Biochemist: This site mixes acidic and basic side chains with exposed leucines and aromatic rings, so a binder must cover greasy patches without stranding charges. The target is a RelE/StbE family addiction module toxin from Cruoricaptor ignavus, and the binder is an antibody Fv.

The target sequence: MAEIEIFWSEIAINQRKDIVKYWNKRNGNSNYSNRLNRLINKKLNTVKLHPKIGTLIENFDARMLHIENFGLVYQLKTNQVRILAFWDQRQDPEKLLEC

The starting Fv: VH: QVQLVQSGAEVKKPGSSVKVSCKASGGNIVDYNISWVRQAPGQGLEWMGWILALFGRDNYAQKFQGRVIITADESSNTAYMELNSLKSEDTAVYYCAKKEPGEYDGKGNNNSGGLDIWGQGTMVTVSS VL: DIVLTQTPLSLPVSLGDQASISCRSSQSLLDDNGNNRLHWYLQKPGQSPKLLIYKASNRFSGVPDRFSGSGSGTDFTLKISRVEAEDLGVYFCSQSLNLGKYTFGAGTKLELK

Modelled complex:
């Protein structure tokens, strides 16, 4: 049985790391970022089992899941889920093009 | 450490095309917003367009729309700029440049569109 | 397109002088987050441009503290507190508003008197 692999783009890795860095500095501790990372991992396990669970993004071959105020944007490939972005959804979606 | 290395100088005749390459090392070209910027001899900088291949997106300056094609190839880790129907006015140094990564500010990625890493430039001379 | 007007176009100096370069935009460069999408580059002879200042006032990594940027909206200034020989070259302002459809100022040549 082929196992679905998760691949993080460099964009998404940097976005996730930068969000963690910001909140650790802002809060003076890692409590929120540790919780956020656990939520991310839980959502990724759900995607491995149900790859089409994310909402289709209009006019783009990708799906999105919500994690707190963030969107996890991913593409389905053969036996692979590629994470394209992890970003704050309160900003204009067009700003992904400025990544 | 990301680096961008461009193909060598070219001499072209009017009406022909040129394709300049921009190879990345230390990172994956398809994960970067790559701009192409040119500079005619003794002149300023002129933005031509960008590609963000991971998202299948590009953007072109209106002046170059229809004449320039910007692409990226993941397997060779190389971006390309092709300029068609060359004229003597297209004589310039052509640069590729990477946009700096965004920084999170508690509300979203709002880092700038500053171009932090530039290729060495490719001189393209168009003469009869 | 957003037009950037640099003044002066040529700035003769002696080493050790303070230098000031202006960039004026045809429209406000503030984005939705309150950041000015205005950047400064130095191009030394025979070299690629190098990023000096991003978002109007932030020095890029490795840029000496004698460089400072200021301004907001439509009016921006780059200052060099004590010009050194390595600072000679052409300075460009650039904007990245509107999905990174860049435009550049015409450049200011910083040169010895």
């Amino acid at each position: 049985m082929a196992e679905i692999e998760i691949f993080w783009s460099e964009i998404a890795i940097n976005q996730r790391k930068d969000i963690v860095k910001y909140w650790n500095k802002r809060n003076g501790n890692s409590n929120y970022s540790n919780r956020l990372n656990r939520l991310i991992n839980k959502k990724l396990n759900t995607v491995k089992l149900h790859p089409k669970i994310g909402t289709l993004i209009e006019n783009f071959d990708a799906r999105m899941l919500h994690i707190e105020n963030f969107g996890l944007v991913y593409q389905l490939k053969t036996n692979q889920v590629r994470i394209l972005a992890f970003w704050d959804q309160r900003q204009d979606p067009e700003k992904l093009l400025e990544c | 450490q990301v680096q961008l290395v461009q193909s060598g100088a070219e001499v072209k005749k009017p009406g022909s095309s040129v394709k300049v390459s921009c190879k990345a090392s230390g990172g994956n070209i398809v994960d970067y917003n790559i701009s192409w910027v040119r500079q005619a001899p003794g002149q300023g900088l002129e933005w031509m367009g960008w590609i963000l291949a991971l998202f299948g997106r590009d953007n072109y300056a209106q002046k170059f729309q229809g004449r320039v094609i910007i692409t990226a190839d993941e397997s060779s880790n190389t971006a390309y700029m092709e300029l068609n129907s060359l004229k003597s006015e297209d004589t310039a140094v052509y640069y590729c440049a990477k946009k700096e990564p965004g920084e999170y500010d508690g509300k979203g990625n709002n880092n700038s569109g500053g171009l932090d890493i530039w290729g060495q430039g490719t001189m393209v001379t168009v003469s009869s | 397109d957003i037009v950037l007007t640099q003044t002066p176009l040529s700035l003769p100096v002696s080493l050790g002088d303070q230098a000031s370069i202006s960039c004026r935009s045809s429209q406000s460069l503030l984005d939705d987050n309150g950041n000015n999408r205005l950047h400064w580059y130095l191009q030394k002879p025979g070299q690629s441009p190098k990023l000096l200042i991003y978002k109007a006032s932030n020095r890029f990594s490795g840029v000496p503290d004698r460089f400072s940027g200021s301004g907001s909206g439509t009016d921006f200034t780059l200052k060099i507190s004590r010009v050194e020989a390595e600072d000679l070259g052409v300075y460009f302002c650039s904007q990245s508003l509107n999905l990174g459809k860049y435009t550049f100022g015409a450049g200011t040549k910083l040169e010895l008197k």

Structural biologist: Every structure and every effect on binding here comes from computation, not experiment. HC and LC mark the binder's heavy and light chains, each numbered sequentially; all other residues are the target's. Each mutant is compared with its parent, the best design so far.

Biochemist: Help me understand how recognition responds to proline in place of HC Asp31, glutamate in place of HC Asp105 and leucine in place of LC Arg37.

Structural biologist: Predicted recognition suffers badly, and no reliable pose emerges. In the parent, HC Asp31 hydrogen-bonds to the Glu10 backbone despite their like charges, the HC Asp105 backbone bonds to Tyr22, and LC Arg37 forms a salt bridge with Glu98. Leucine cannot make that bridge, but any of the three substitutions could be responsible.

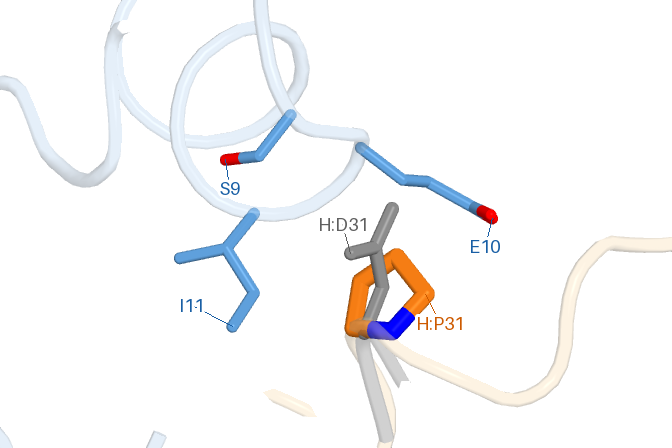
Proline (orange) in place of HC Asp31 (gray), overlaid on the parent's pose near target Ser9, Glu10 and Ile11 (blue). Here and below, any dashes link polar atoms that lie close in one sampled model; a bond that most other predictions lack is treated as absent in the text.

Biochemist: Is binding diminished with leucine in place of HC Gly106?

Structural biologist: Yes, sharply, in the prediction. This CDR-H3 glycine makes a backbone hydrogen bond to Arg90, whereas the mutant cannot be placed with confidence. The loop may need glycine's small size or conformational freedom here.

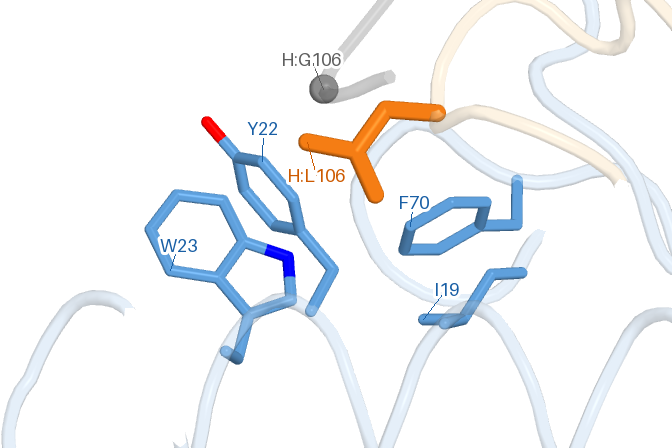
Leucine in place of HC Gly106, with target Ile19, Tyr22, Trp23 and Phe70.

Biochemist: What happens to binding with serine in place of HC Gly27 and isoleucine in place of HC Asn109?

Structural biologist: It likely goes up, and this becomes the parent. HC position 27, in CDR-H1, only grazes Glu10 either way. HC position 109, in CDR-H3, trades a backbone hydrogen bond to Gln91 for packing against Trp87, a natural partner for isoleucine. Elsewhere, HC Tyr32 gains Ile11 while HC Tyr104 loses Asp88. The new packing may help, though neither substitution is tested alone.

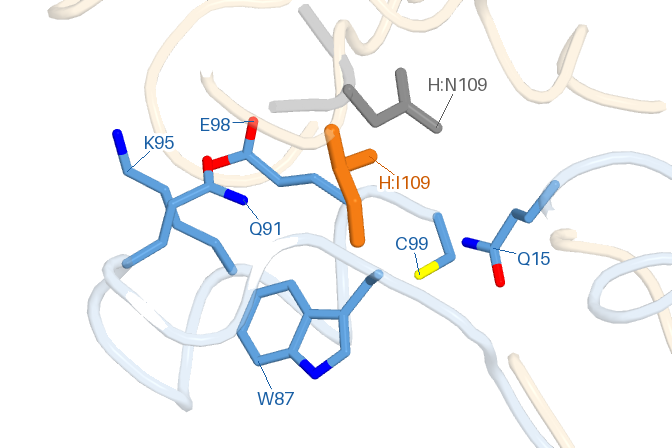
Isoleucine in place of HC Asn109, with target Gln15, Trp87 and Gln91.

Biochemist: Can a mutant with asparagine in place of HC Lys107 out-bind the parent?

Structural biologist: No, it is predicted to fall far short. The CDR-H3 lysine only brushes Asp88 and Arg90, and asparagine finds no lasting partner. The pose shifts, and HC Asn28 and HC Asp31 lose their hydrogen bonds to Glu10, so the damage may come from repositioning the binder.

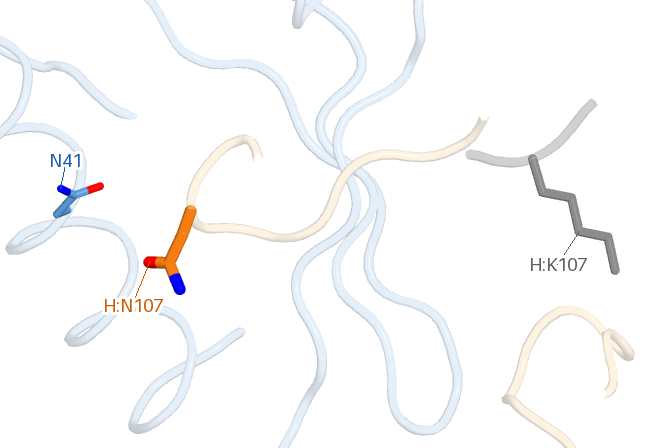
Asparagine in place of HC Lys107, with the parent overlaid on the new pose near target Asn41.

Biochemist: Does valine in place of HC Trp50 make a better binder?

Structural biologist: No, a worse one by prediction. The CDR-H2 tryptophan lies at the edge of Leu97, while the smaller valine keeps no steady contact. HC Tyr32 also loses Ile11, and HC Leu54 loses Ser9. In this parent, the large ring may support the neighbouring loops.

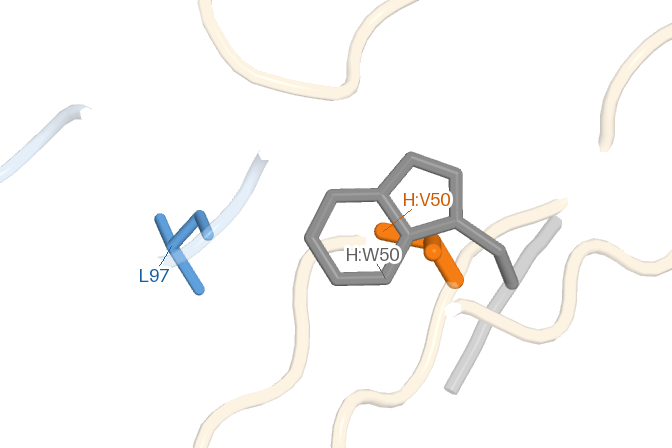
Valine in place of HC Trp50, with target Leu97.

Biochemist: I wonder how valine in place of HC Leu52 affects recognition.

Structural biologist: Modelled recognition suffers greatly. Both residues pack against Leu97 from CDR-H2, but HC Tyr32 loses Ile11, HC Arg57 loses Phe60, and HC Lys99 loses its hydrogen bond to the Glu98 backbone. Perhaps a shorter, beta-branched side chain reaches Leu97 only at its neighbours' expense.

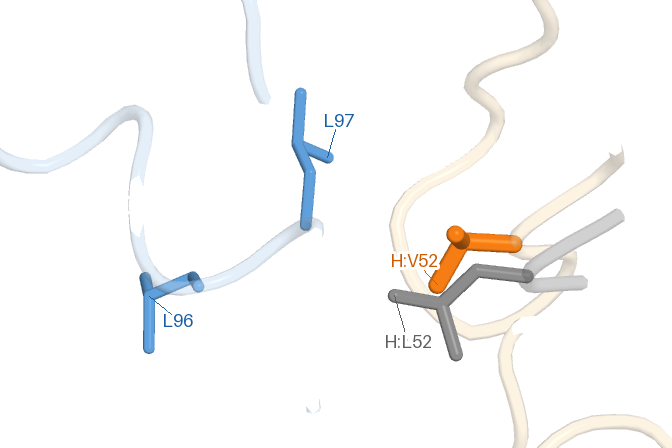
Valine in place of HC Leu52, with target Leu96 and Leu97.

Biochemist: Is binding diminished with glycine in place of HC Tyr32 and asparagine in place of LC Arg37?

Structural biologist: Yes, the predicted drop is large, with no dependable pose. The CDR-H1 tyrosine hydrogen-bonds to Glu10 and rests against it and Ile11; the CDR-L1 arginine pairs with Glu98. The mutant removes both a ring and a charge, and their costs cannot be separated.

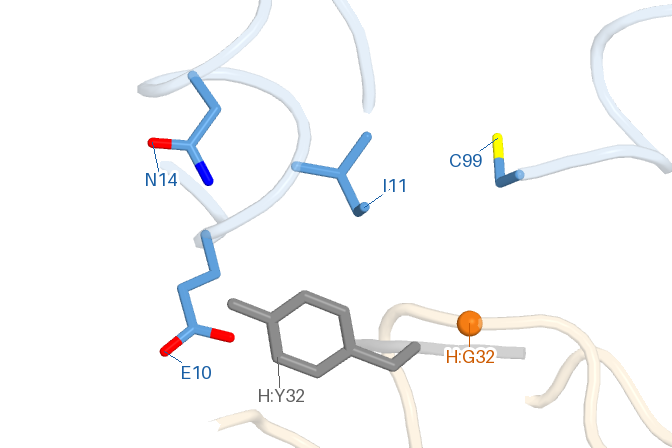
Glycine in place of HC Tyr32, with target Glu10, Ile11 and Asn14.

Biochemist: What happens with leucine in place of HC Lys107 and lysine in place of LC Arg37?

Structural biologist: Binding likely goes far down, and the docking becomes uncertain. Lysine keeps the charge that pairs with Glu98 but lacks arginine's broad hydrogen-bonding head. Leucine, meanwhile, puts a hydrocarbon where the parent skims charged Asp88 and Arg90. Either could matter.

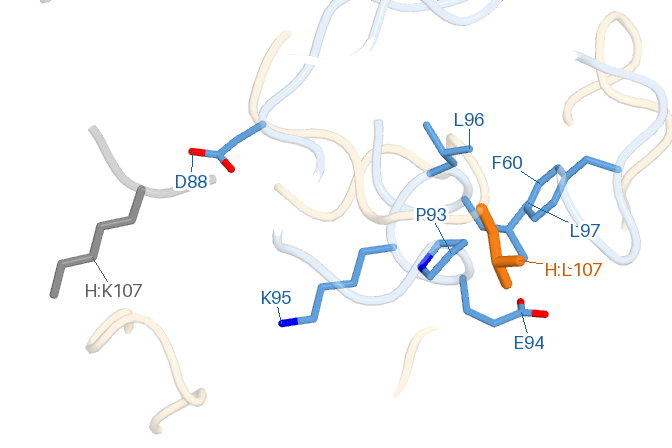
Leucine in place of HC Lys107, overlaid on the parent's pose, with target Asp88, Pro93, Glu94 and Lys95.

Biochemist: Can methionine in place of HC Leu52 out-bind the parent?

Structural biologist: Yes, it is predicted to, and it becomes the parent. Packing against Leu97 persists, and HC Leu54 loses Ser9, so the contacts do not explain the gain. Taken with valine, the result suggests that this hydrophobic spot prefers length and flexibility.

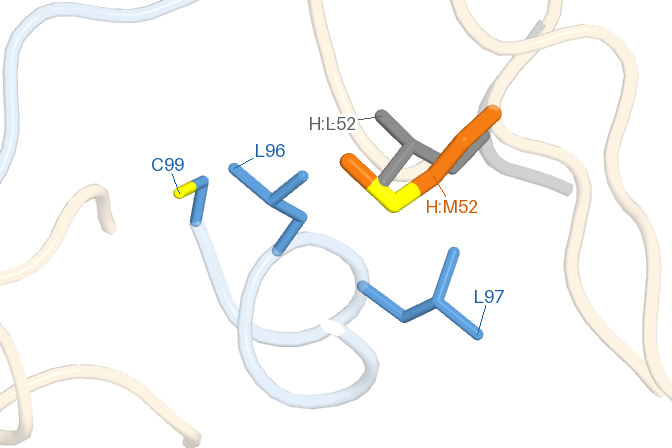
Methionine in place of HC Leu52, with target Leu96, Leu97 and Cys99.

Biochemist: Does lysine in place of HC Ile109 make a better binder?

Structural biologist: No, the prediction is a much worse one. Isoleucine lies against Trp87, whereas the lysine mutant has no trustworthy pose. Both asparagine and isoleucine allow docking, so the trouble may be partly burying a positive charge.

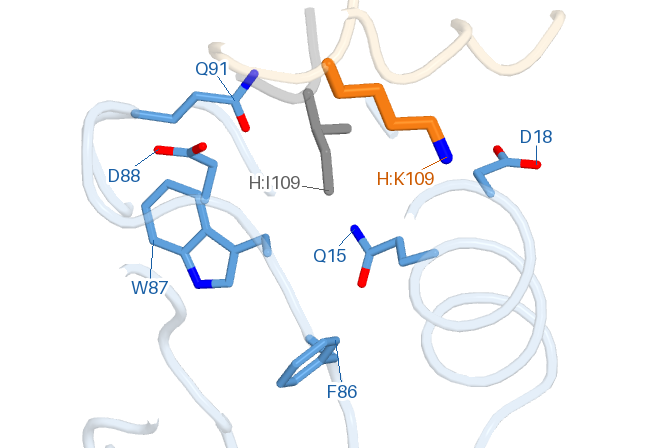
Lysine in place of HC Ile109, with target Phe86, Trp87, Asp88 and Gln91.

Biochemist: How does recognition respond to valine in place of HC Arg57 together with valine in place of HC Gly102?

Structural biologist: It suffers severely in the model, which settles on no convincing arrangement. The CDR-H2 arginine bridges to Glu94, hydrogen-bonds to the Asn59 backbone and packs against Phe60 and Leu97. Valine offers neither its reach nor its charge. The glycine barely meets Asp18, but replacing it could also strain CDR-H3.

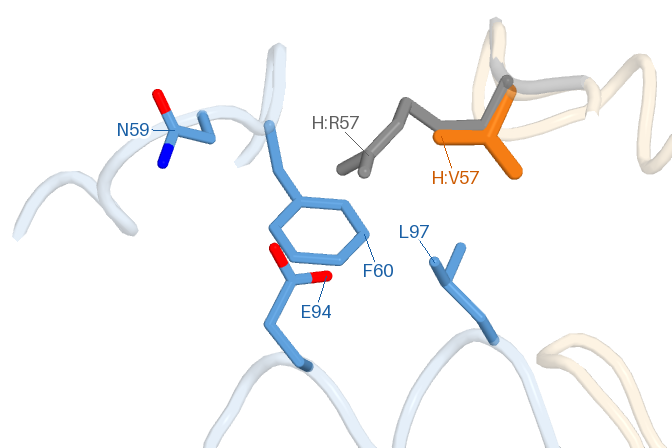
Valine in place of HC Arg57, overlaid on the parent's pose, with target Asn59, Phe60, Glu94 and Leu97.

Biochemist: Is binding diminished with isoleucine in place of HC Trp50, valine in place of HC Phe55 and tryptophan in place of HC Tyr104?

Structural biologist: Yes, greatly, by prediction, and no credible pose remains. In this parent HC Trp50 packs against Leu97, and HC Phe55 covers Phe60, Leu84 and Leu96. HC Tyr104 nestles among Asp18, Ile19, Tyr22, Trp23 and Phe70, hydrogen-bonding to Trp23. Shrinking two aromatics and enlarging another plausibly spoils the fit, with no single culprit identifiable.

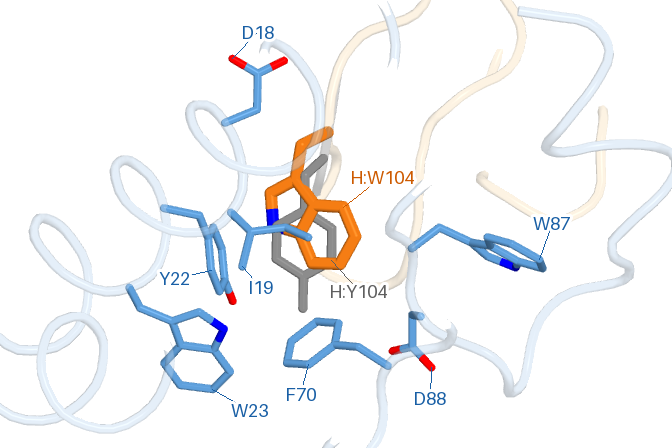
Tryptophan in place of HC Tyr104, with target Asp18, Ile19, Tyr22, Trp23 and Phe70.

Biochemist: What happens with valine in place of HC Trp50, arginine in place of HC Pro101 and asparagine in place of HC Lys107?

Structural biologist: Binding likely goes up, making this the parent. The pose shifts. Valine keeps the Leu97 contact, arginine retains proline's packing against Ile11 while adding a salt bridge to Glu10, and asparagine packs against Asp88 with a backbone-to-backbone hydrogen bond. HC Phe55 gains Ala85 and Cys99, although HC Asn28 and HC Asp31 lose their bonds to Glu10. The valine and asparagine each hurt alone in an earlier parent, so their value appears to depend on context. Arginine is not tested separately and cannot take sole credit.

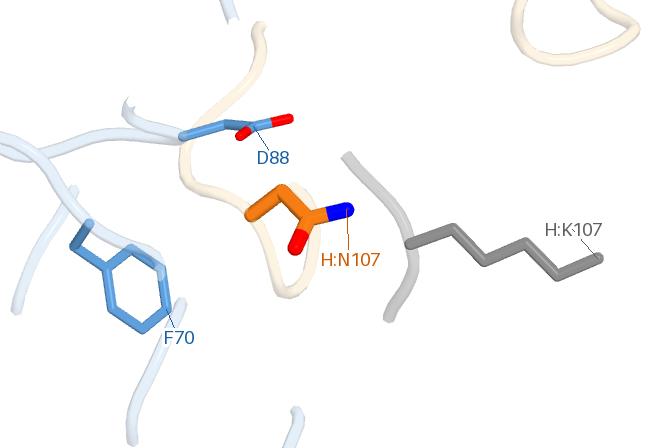
Asparagine in place of HC Lys107, with the previous parent overlaid on the new pose near target Phe70 and Asp88.

Biochemist: Can a mutant with methionine in place of HC Asn33, glutamate in place of LC Arg37 and leucine in place of LC Asn98 out-bind the parent?

Structural biologist: No, it falls far short in the prediction and lacks a reliable pose. HC Asn33 hydrogen-bonds to the Leu97 backbone, LC Arg37 pairs with Glu98, and LC Asn98 grazes that same glutamate. Setting acid against acid is a reasonable suspect, but so is losing the hydrogen bond.

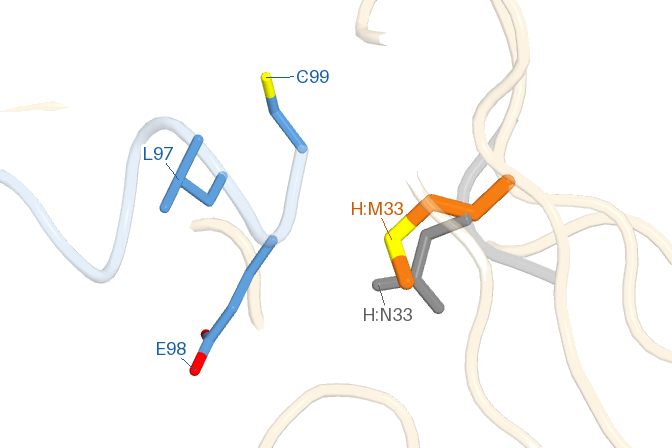
Methionine in place of HC Asn33, with target Leu97, Glu98 and Cys99.

Biochemist: Do tryptophan in place of HC Val50 and proline in place of HC Gly106 make a better binder?

Structural biologist: No, a far worse one, as modelled. Tryptophan only skims Leu97, where valine packs, and proline exchanges glycine's backbone bond to Trp23 for contact with Tyr22. HC Tyr32 regains Glu10, but HC Asn33 loses Leu97 and HC Phe55 loses Ala85 and Cys99. A need for glycine would fit the earlier leucine result, though tryptophan may contribute.

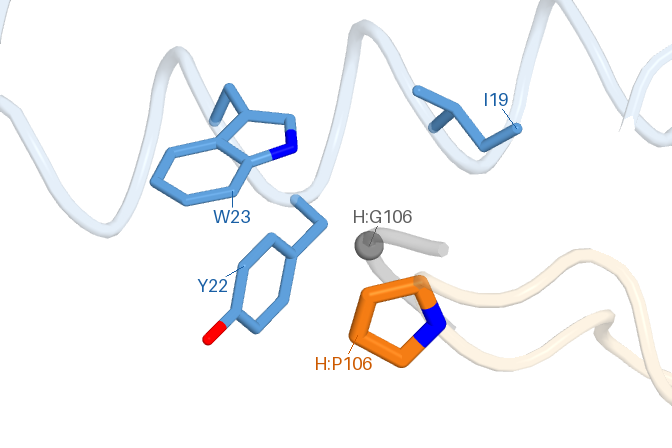
Proline in place of HC Gly106, with target Ile19, Tyr22 and Trp23.

Biochemist: What does aspartate in place of HC Tyr104 do to recognition?

Structural biologist: Predicted recognition suffers heavily, with no secure docking. In this parent the tyrosine lies along helical Asn14, Gln15 and Asp18, its backbone bonding to Asp18. Aspartate removes that broad surface and probably brings like charges together.

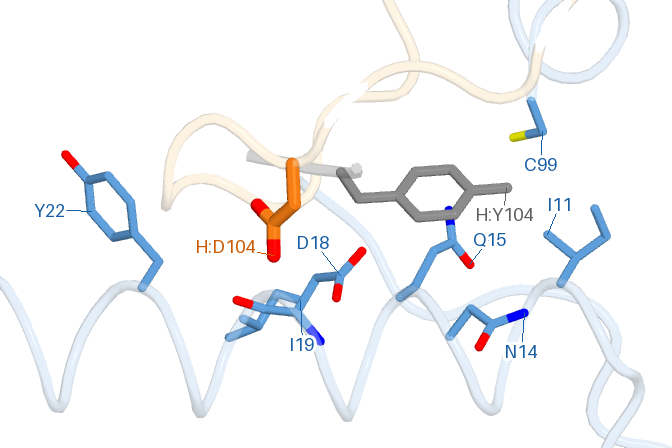
Aspartate in place of HC Tyr104, overlaid on the parent's pose, with target Asn14, Gln15 and Asp18.

Biochemist: Is binding diminished with isoleucine in place of HC Glu103?

Structural biologist: Yes, it is expected to be. The CDR-H3 glutamate forms a salt bridge with Lys21, while isoleucine merely brushes Asp18. The pose shifts, restoring CDR-H1 hydrogen bonds to Glu10 but separating HC Val50 from Leu97 and HC Phe55 from Ala85 and Cys99. The charge pair may help hold the binder's orientation.

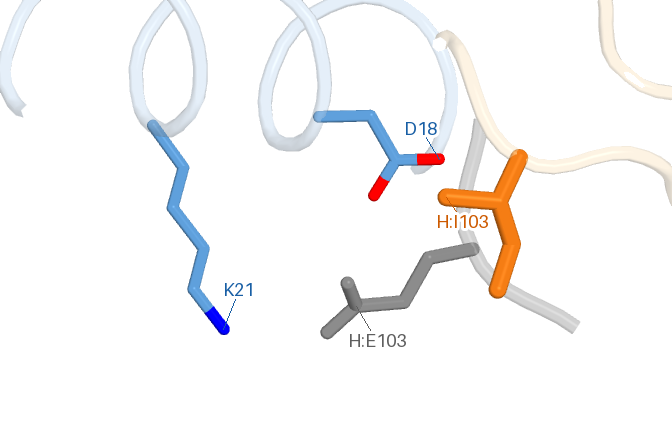
Isoleucine in place of HC Glu103, with target Asp18 and Lys21.

Biochemist: What happens to binding with arginine in place of HC Asp105?

Structural biologist: It likely goes far down. Aspartate hardly reaches Ile19 and arginine hardly reaches Tyr22, so direct contacts explain little. HC Val50 loses Leu97, HC Phe55 loses Ala85 and HC Arg57 loses its packing against Glu94, despite gains at Glu10 and Cys99. Reversing the charge may unsettle CDR-H3.

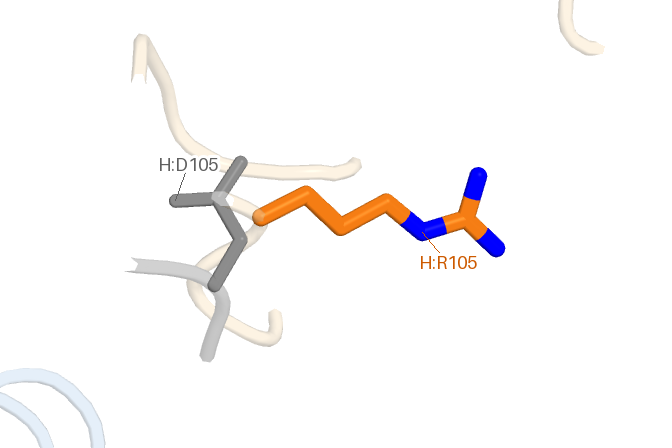
Arginine in place of HC Asp105, with no target residue near enough to show.

Biochemist: Which design comes out best overall?

Structural biologist: The one that adds HC Ser27, Val50, Met52, Arg101, Asn107 and Ile109 to the starting Fv. Its predicted binding is far better than at the start, and its interface is confidently modelled.

Its sequence: VH: QVQLVQSGAEVKKPGSSVKVSCKASGSNIVDYNISWVRQAPGQGLEWMGVIMALFGRDNYAQKFQGRVIITADESSNTAYMELNSLKSEDTAVYYCAKKERGEYDGNGINNSGGLDIWGQGTMVTVSS VL: DIVLTQTPLSLPVSLGDQASISCRSSQSLLDDNGNNRLHWYLQKPGQSPKLLIYKASNRFSGVPDRFSGSGSGTDFTLKISRVEAEDLGVYFCSQSLNLGKYTFGAGTKLELK

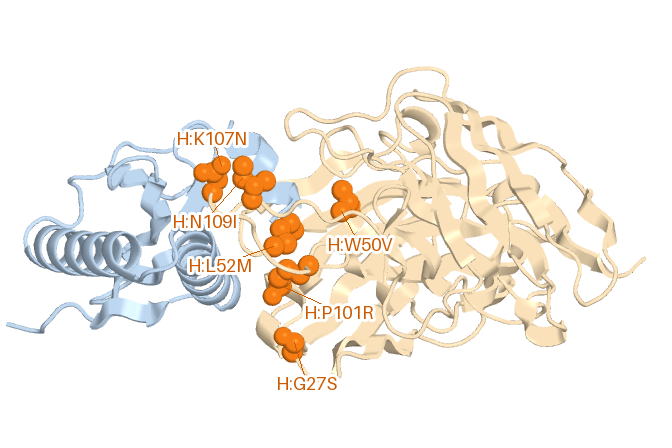
The final complex, with the target pale blue, the binder pale orange and the changed side chains as orange spheres.

Biochemist: So what does this target want from a binder?

Structural biologist: The predictions favor hydrophobic cover from CDR-H2: flexible methionine at HC 52 against Ile11 and Leu97, phenylalanine at HC 55 over Phe60, Leu84 and Leu96, and, in this pose, valine at HC 50. Around that patch they favor complementary charges, with HC Arg101 meeting Glu10, HC Glu103 meeting Lys21, HC Arg57 meeting Glu94 and LC Arg37 meeting Glu98, though only the Lys21 pair is probed alone. In CDR-H3 they favor tyrosine at HC 104 along the helix, glycine at HC 106, and an uncharged residue at HC 109, with HC Asn107 bonding to the Asp88 backbone in the final combination.

They disfavor valine at HC 52, isoleucine at HC 103, aspartate at HC 104, arginine at HC 105, bulk at HC 106 and lysine at HC 109. HC 50 and 107 are best judged together with their surroundings, since substitutions that hurt alone can belong to a better combination.